Scientist: The target is a WYL domain-containing protein from Methylococcales: MELTDYIASNRAVAEAVCQRLAHEIDKLGLSATVTYPQYEGSSFELIKDPYTGQQNLCCYWFDQHKRHRLGRLQFNSDGSFYAEYDVSQPHPTKKKWFIESVTAWGQADNMKAEAKLLPMAQ

The starting nanobody, numbered sequentially along its chain, is: QVQLQQSGGGLVQAGGSLRLSCAASGRTSGIYRVGWFRQAPGKEREFVGGIRVKSGSKTYADSVRGRFTISRDDAKATVYLQMNSLKPEDTAVYYCATDDFSRGGVVTQETLIWGQGTQVTVSS

In silico complex, binder last:
């Protein structure tokens, strides 16, 4: 199965994941401008699962200069998916940054999501 | 960055049990998945089992299904491999591994964060 076939087969879920992640980001009420995960301009690859060796479709999101990965979406061979997207924000009272990690996972018809604070970005 | 520190292991008689630990430190809240691998002398490293942190979903290689169990303690950022009904063929160096989301590039086996390894020896 070729990359384009994998992309076509997972397009609807990938779009739904982007929408769900954006929704969870909006719920955070962040004060700074946020770059959202968008299906348009996503980078897709077929990877060999580093654990099981099975072929998986991965979608990546990068910053505006395409050099730093902001997030990824992985489609597993069992029909499940997992996505994670980092939102960097300045700390309100310290000269530091913090990251909200927004995740979505599950099956096409049963998606779950959450956001959590990560340690300061380096 | 994430670091993995392993503990447990050792020598045990066939039919016995051991529990291996894989404690994560550093930037642990971004961990998506933890896997266990093993490498016997003269053989390639093979996947033993893994857990996806968010779902709790677990996967095991056929050779250990029903005998090995993966669990976790989120408060301690630690994943356990409980090995029961051990056989001489389970003798190997066991490694835990995780992918660090904050690293750039494509995730491959070479880009995983690996624990230091723990020897397990099962005598007949």
């Amino acid at each position: 199965m070729e990359l384009t076939d994998y992309i076509a087969s997972n397009r609807a879920v990938a779009e739904a994941v982007c929408q769900r992640l954006a929704h969870e980001i909006d719920k955070l009420g962040l004060s700074a401008t946020v770059t959202y995960p968008q299906y348009e301009g996503s980078s897709f690859e077929l990877i060999k699962d580093p654990y099981t060796g099975q072929q998986n479709l991965c979608c990546y999101w990068f910053d505006q200069h395409k050099r730093h990965r902001l997030g990824r979406l992985q489609f597993n061979s069992d029909g499940s998916f997992y996505a994670e997207y980092d939102v960097s924000q300045p700390h309100p009272t310290k000269k530091k940054w913090f990251i909200e990690s927004v995740t979505a996972w599950g099956q096409a018809d049963n998606m779950k999501a959450e956001a959590k604070l990560l340690p300061m970005a380096q | 960055q994430v670091q993995l520190q392993q503990s447990g292991g050792g020598l045990v008689q066939a039919g016995g049990s051991l529990r291996l630990s894989c404690a994560a430190s550093g930037r642990t809240s971004g961990i998506y998945r933890v896997g266990w691998f093993r490498q016997a002398p003269g053989k390639e490293r093979e996947f033993v089992g893994g857990i996806r942190v968010k779902s709790g979903s677990k996967t095991y290689a056929d050779s250990v299904r029903g005998r090995f169990t993966i669990s976790r303690d989120d408060a301690k950022a630690t994943v356990y491999l409980q090995m029961n009904s051990l056989k001489p063929e389970d003798t190997a160096v066991y490694y835990c591994a995780t992918d660090d989301f904050s690293r750039g590039g494509v995730v491959t086996q070479e880009t995983l964060i690996w624990g230091q390894g723990t020897q397990v020896t099962v005598s007949s």

Colleague: All structures and outcomes here are computed, and no affinity is measured.

Scientist: What does the mutation A97I do in the binder's CDR3?

Colleague: It ranks higher than the starting design and becomes the incumbent. Alanine hardly reaches the target's Y51, whereas isoleucine packs against it, so added nonpolar contact with the ring plausibly helps. Other contacts rearrange too: binder Y32 gains a hydrogen bond to target N76, while binder D99 loses its salt bridge to target R72.

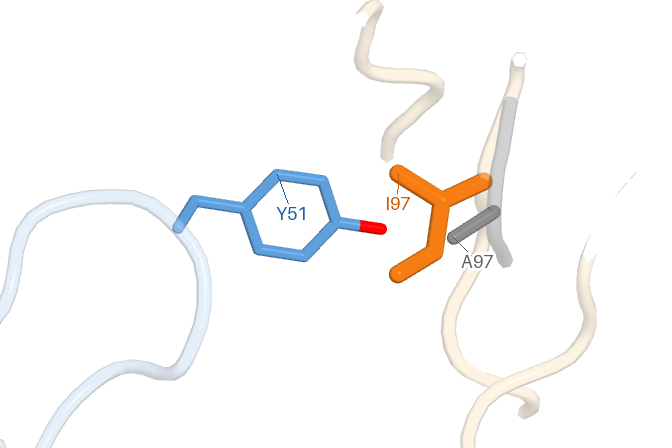
A97I beside target Y51, with the old side chain in gray, the new one in orange and target residues in blue. These views use one predicted model apiece and draw its polar contacts as dashes; a bond that most other predictions lack is treated as absent in the text.

Scientist: How about Y32D+S55N, in CDR1 and CDR2?

Colleague: That design is predicted to bind far worse, so neither mutation is kept. Binder Y32 packs on target Y82 and hydrogen-bonds to N76. Aspartate trades this for a salt bridge with target R72, but puts its negative charge near E84. Binder N55 hydrogen-bonds to target T103 and packs on W105, which serine only grazes. The pose shifts, and binder R52 loses its links to target D78 and S80. Losing the aromatic ring may be costly, though the two effects cannot be separated.

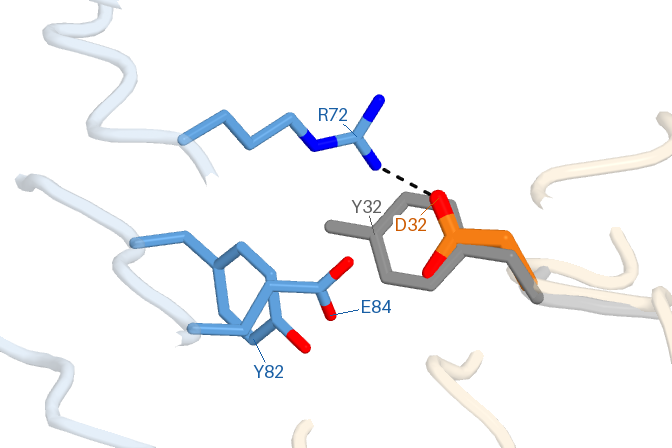
Y32D with target R72, Y82 and E84, the old binder overlaid on the new pose.

Scientist: And K54R, in CDR2?

Colleague: It underperforms in silico, and lysine stays. Binder K54 packs on target Y82, T103 and W105 and forms a salt bridge with E114. Arginine keeps all that and adds hydrogen bonds to Y82 and T103. However, it sits near the positive target K116, and binder R52 loses its hydrogen bond to target S80. Those costs may offset the new bonds, but the contacts give no firm explanation.

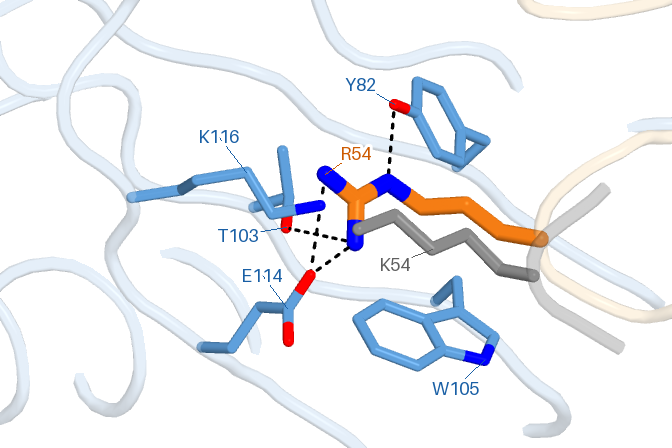
K54R among target Y82, T103, W105, E114 and K116.

Scientist: What happens with R103L in the binder's CDR3?

Colleague: Predicted affinity is higher, and L103 joins I97 in the incumbent. Both residues make a backbone hydrogen bond to target D86, but leucine also packs against it. Arginine has no salt bridge here, so a compact nonpolar side chain probably gains surface contact at little cost.

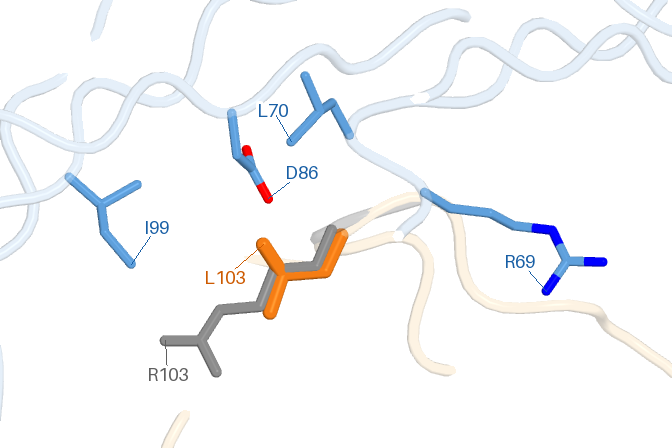
R103L near target R69, L70, D86 and I99.

Scientist: Suppose K54R is combined with a CDR3 mutation, as K54R+G104H?

Colleague: The pair ranks far lower and is dropped. In the incumbent, binder K54 has its salt bridge to target E114, and binder G104 lightly brushes target Y60 and the stretch from R69 to R72. The mutant cannot be placed on the target reliably, so there are no new contacts to interpret, and the drop cannot be assigned to either mutation.

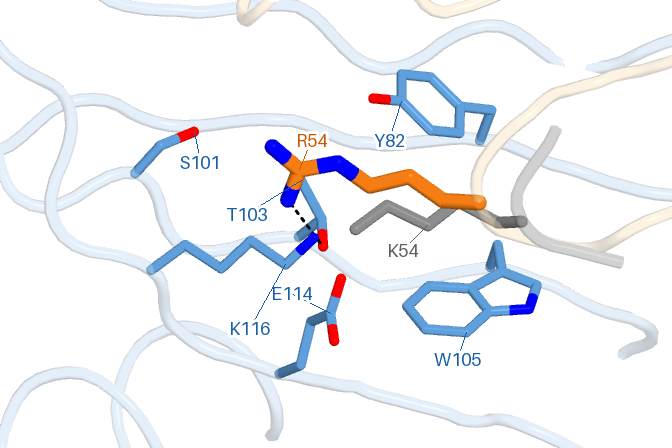
The K54R site, with target Y82, S101, T103, W105, E114 and K116.

Scientist: What about D99E, also in CDR3?

Colleague: It is predicted to destabilize the complex, so aspartate remains. Binder D99 packs on target Y51 and hydrogen-bonds to it through both backbone and side chain. Glutamate retains only the packing. The pose shifts, and binder F101 comes away from target Q74 and Y82. Since the charge is unchanged, the extra methylene probably disturbs a close fit.

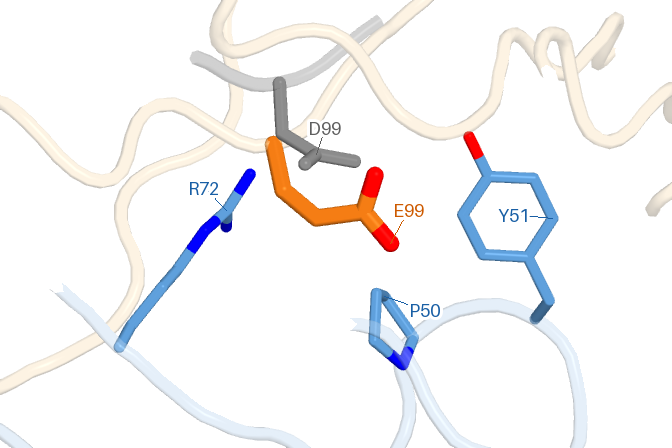
D99E alongside target P50, Y51 and R72.

Scientist: How does the CDR3 combination T98A+G104H+V107P fare?

Colleague: It outperforms the incumbent in silico, and all three mutations carry forward. Binder residue 98 scarcely meets target Y51 before or after. Where glycine only skims the surface, binder H104 packs on target R69, L70, G71, E84 and D86, with a hydrogen bond to D86 and a backbone one to R69. At binder position 107, proline keeps valine's contact with target R72 and exchanges P50 for I47. Histidine's polar ring looks suited to this charged patch, but this design alone cannot assign credit.

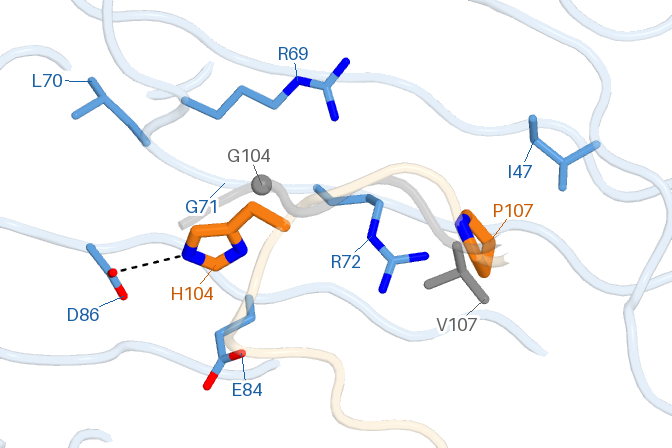
G104H and V107P with target I47, R69, L70, G71, R72, E84 and D86.

Scientist: Staying in that loop, what comes of I97L+S102P?

Colleague: Predicted affinity is much lower, and the incumbent stands. Binder L97 preserves isoleucine's packing and backbone hydrogen bond with target Y51, and also reaches P50. Binder S102 has a backbone hydrogen bond to target E84, which disappears as proline packs on R69 instead. The pose moves, and binder F101 leaves target Q74. Proline's restricted backbone may reshape the loop, though leucine's different branching could contribute too.

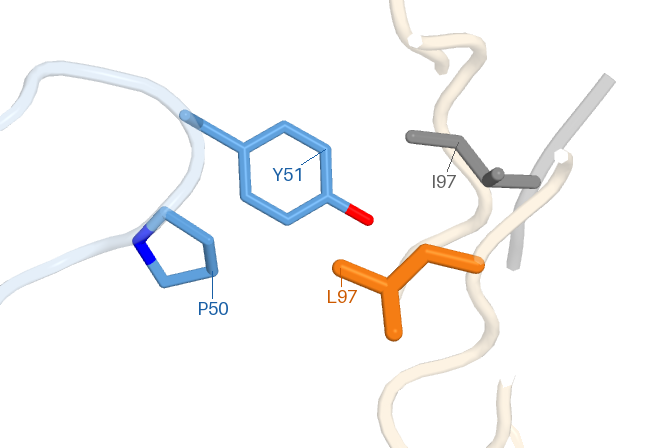
I97L next to target P50 and Y51.

Scientist: What does K54R do alone on this incumbent?

Colleague: It ranks lower and is not adopted. Arginine keeps the salt bridge to target E114 and adds hydrogen bonds to Y82 and T103. Elsewhere, binder H104 loses its packing on target G71 and E84 and its hydrogen bond to D86. The local gains seem to come at the expense of contacts in another loop.

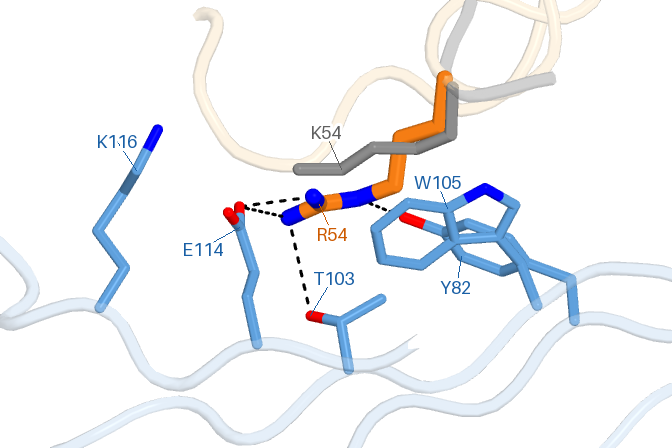
K54R facing target Y82, T103, W105, E114 and K116.

Scientist: And restoring the binder's valine with P107V?

Colleague: The ranking is about the same, so proline stays. Binder P107 packs on target I47 and R72, while valine makes only glancing contact there. That packing appears dispensable, which suggests that the earlier triple mutation owes its gain more to G104H, T98A or both.

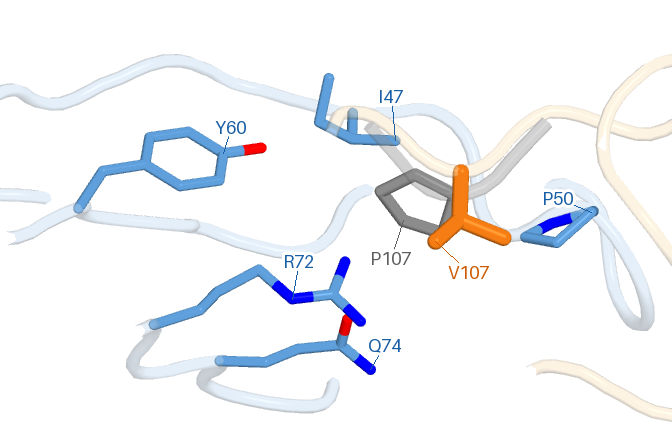
P107V near target I47, P50, Y60, R72 and Q74.

Scientist: What about L112W, toward the end of CDR3?

Colleague: This design is predicted to bind much worse and is discarded. Binder L112 packs on target P50 and Y51, whereas tryptophan lies against I47 and P50. The pose shifts, and binder I97 and D99 also stop packing on Y51. The large ring probably disrupts the cluster of side chains around that tyrosine.

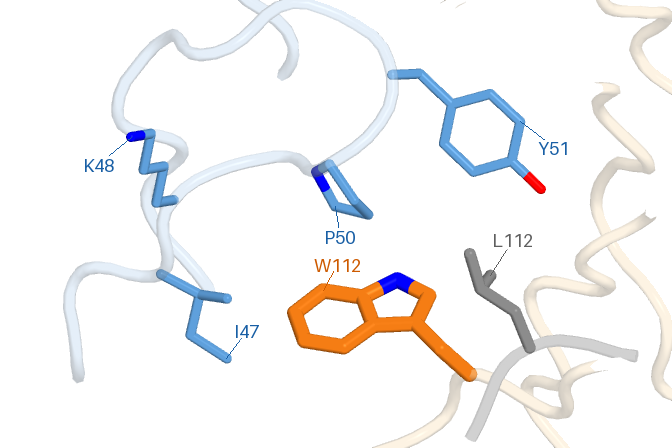
L112W with target I47, K48, P50 and Y51.

Scientist: How does tryptophan do at another CDR3 position, with S102W?

Colleague: It underperforms in silico, leaving the incumbent unchanged. Serine's backbone hydrogen bond to target E84 gives way to one with R69, and the new ring packs on target E84, D86 and L118. Meanwhile, binder H104 loses its packing on target R69, G71 and E84. The bulky residue may be competing with its neighbor for the same surface.

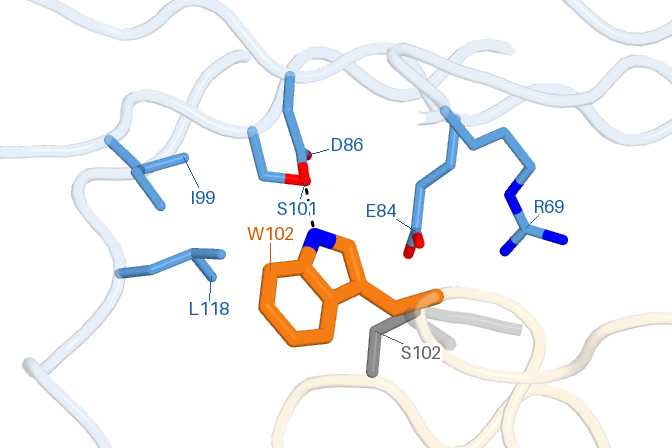
S102W among target R69, E84, D86, I99, S101 and L118.

Scientist: What is the outcome of A98P+S102V, in the same loop?

Colleague: It is predicted to stabilize the complex and takes over as the incumbent. Binder P98 makes a backbone hydrogen bond to target Y51, which alanine hardly contacts. Binder V102 gives up serine's bond to target E84 and only grazes R72. Binder L103 now packs on target G71 and R72 and makes a backbone hydrogen bond to R69, while binder H104 loses its own. Proline and branched valine both restrict the backbone, so they may favor a better-fitting loop, but neither is isolated.

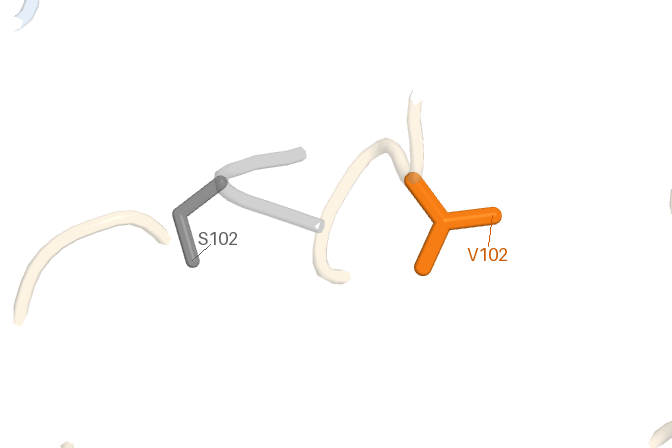
S102V, with the old binder overlaid on the new pose and no target residue close enough to draw.

Scientist: With that loop in place, what does K54R give?

Colleague: Predicted affinity is essentially unchanged, and lysine is retained. Both residues pack on target W105, pair with E114 and sit near K116. Arginine adds packing on target T103 and E114 and a hydrogen bond to T103, with no evident benefit.

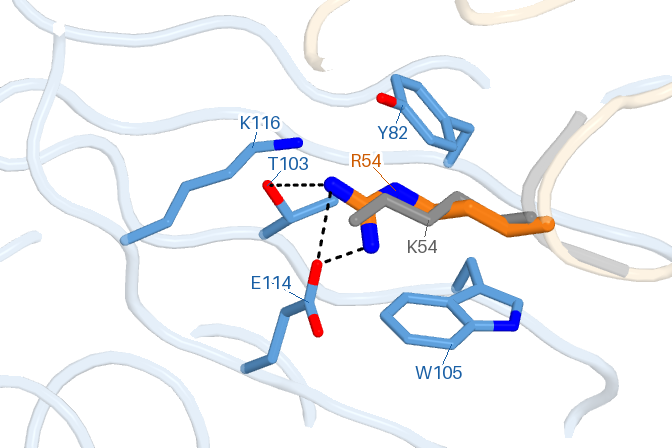
K54R against target Y82, T103, W105, E114 and K116.

Scientist: And G30S+K54R+I97A, spanning all three CDRs?

Colleague: It ranks about level with the incumbent, which stays. Binder residue 30 has only marginal contact with target E84 either way, and binder R54 again adds a hydrogen bond to target T103. Binder A97 keeps the backbone bond to target Y51 but loses isoleucine's packing, while binder L112 gains contact with target P50. Either isoleucine matters less in this setting or the other changes compensate.

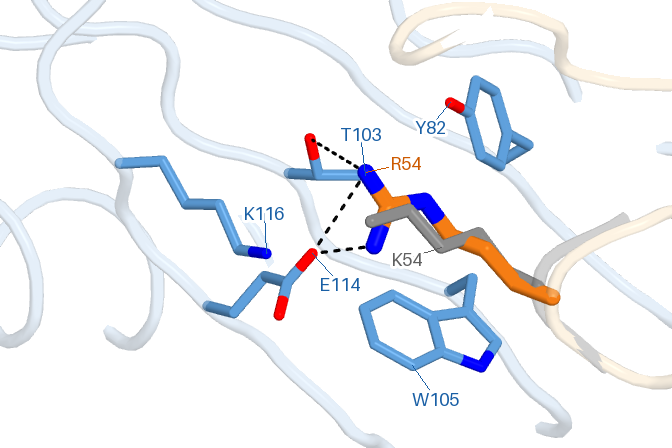
The K54R site, showing target Y82, T103, W105, E114 and K116.

Scientist: Which design is best overall?

Colleague: The one carrying A97I+T98P+S102V+R103L+G104H+V107P, all in CDR3. It ranks far higher than the start, and its interface is predicted with confidence. Its sequence is: QVQLQQSGGGLVQAGGSLRLSCAASGRTSGIYRVGWFRQAPGKEREFVGGIRVKSGSKTYADSVRGRFTISRDDAKATVYLQMNSLKPEDTAVYYCIPDDFVLHGVPTQETLIWGQGTQVTVSS

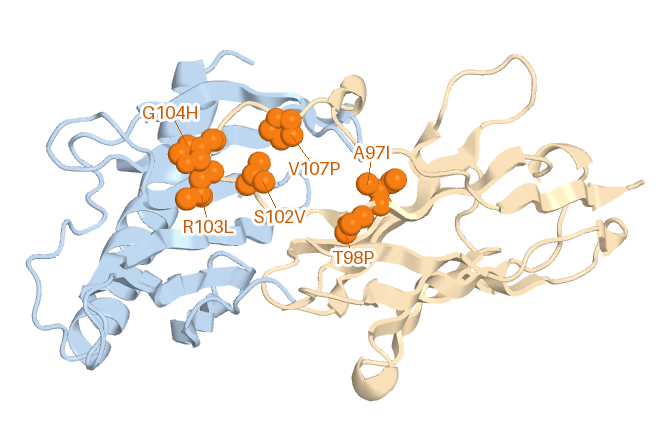
The whole final complex, with the target in pale blue, the binder in pale orange and side chains that differ from the start as orange spheres.

Scientist: So what does this target want from a binder?

Colleague: The predictions favor a close fit around target Y51. Binder R33, framework F37 and F47, I97, D99 and L112 pack on it, and the backbone at 97 and 98 hydrogen-bonds to it. Aliphatic side chains of moderate size suit 97 and 112, and a short acidic one suits 99.

On the target's strands, the modelled interface uses aromatic rings: binder Y32 on Y82, and binder F101 across R72, Q74, Y82, A83 and E84. Leucine at binder position 103 covers target L70 to R72, with a backbone bond to R69. Positive binder side chains meet target acids, pairing R33 with D49, R52 with D78 and K54 with E114. Binder position 107 accepts valine or proline, and the histidine at 104 has no prominent contact in the final pose.

The predictions argue against tryptophan at binder positions 102 and 112, glutamate at 99, and the pairs Y32D+S55N and I97L+S102P. Arginine at 54 never ranks above lysine despite its extra hydrogen bonds, so judge a new contact together with what changes elsewhere.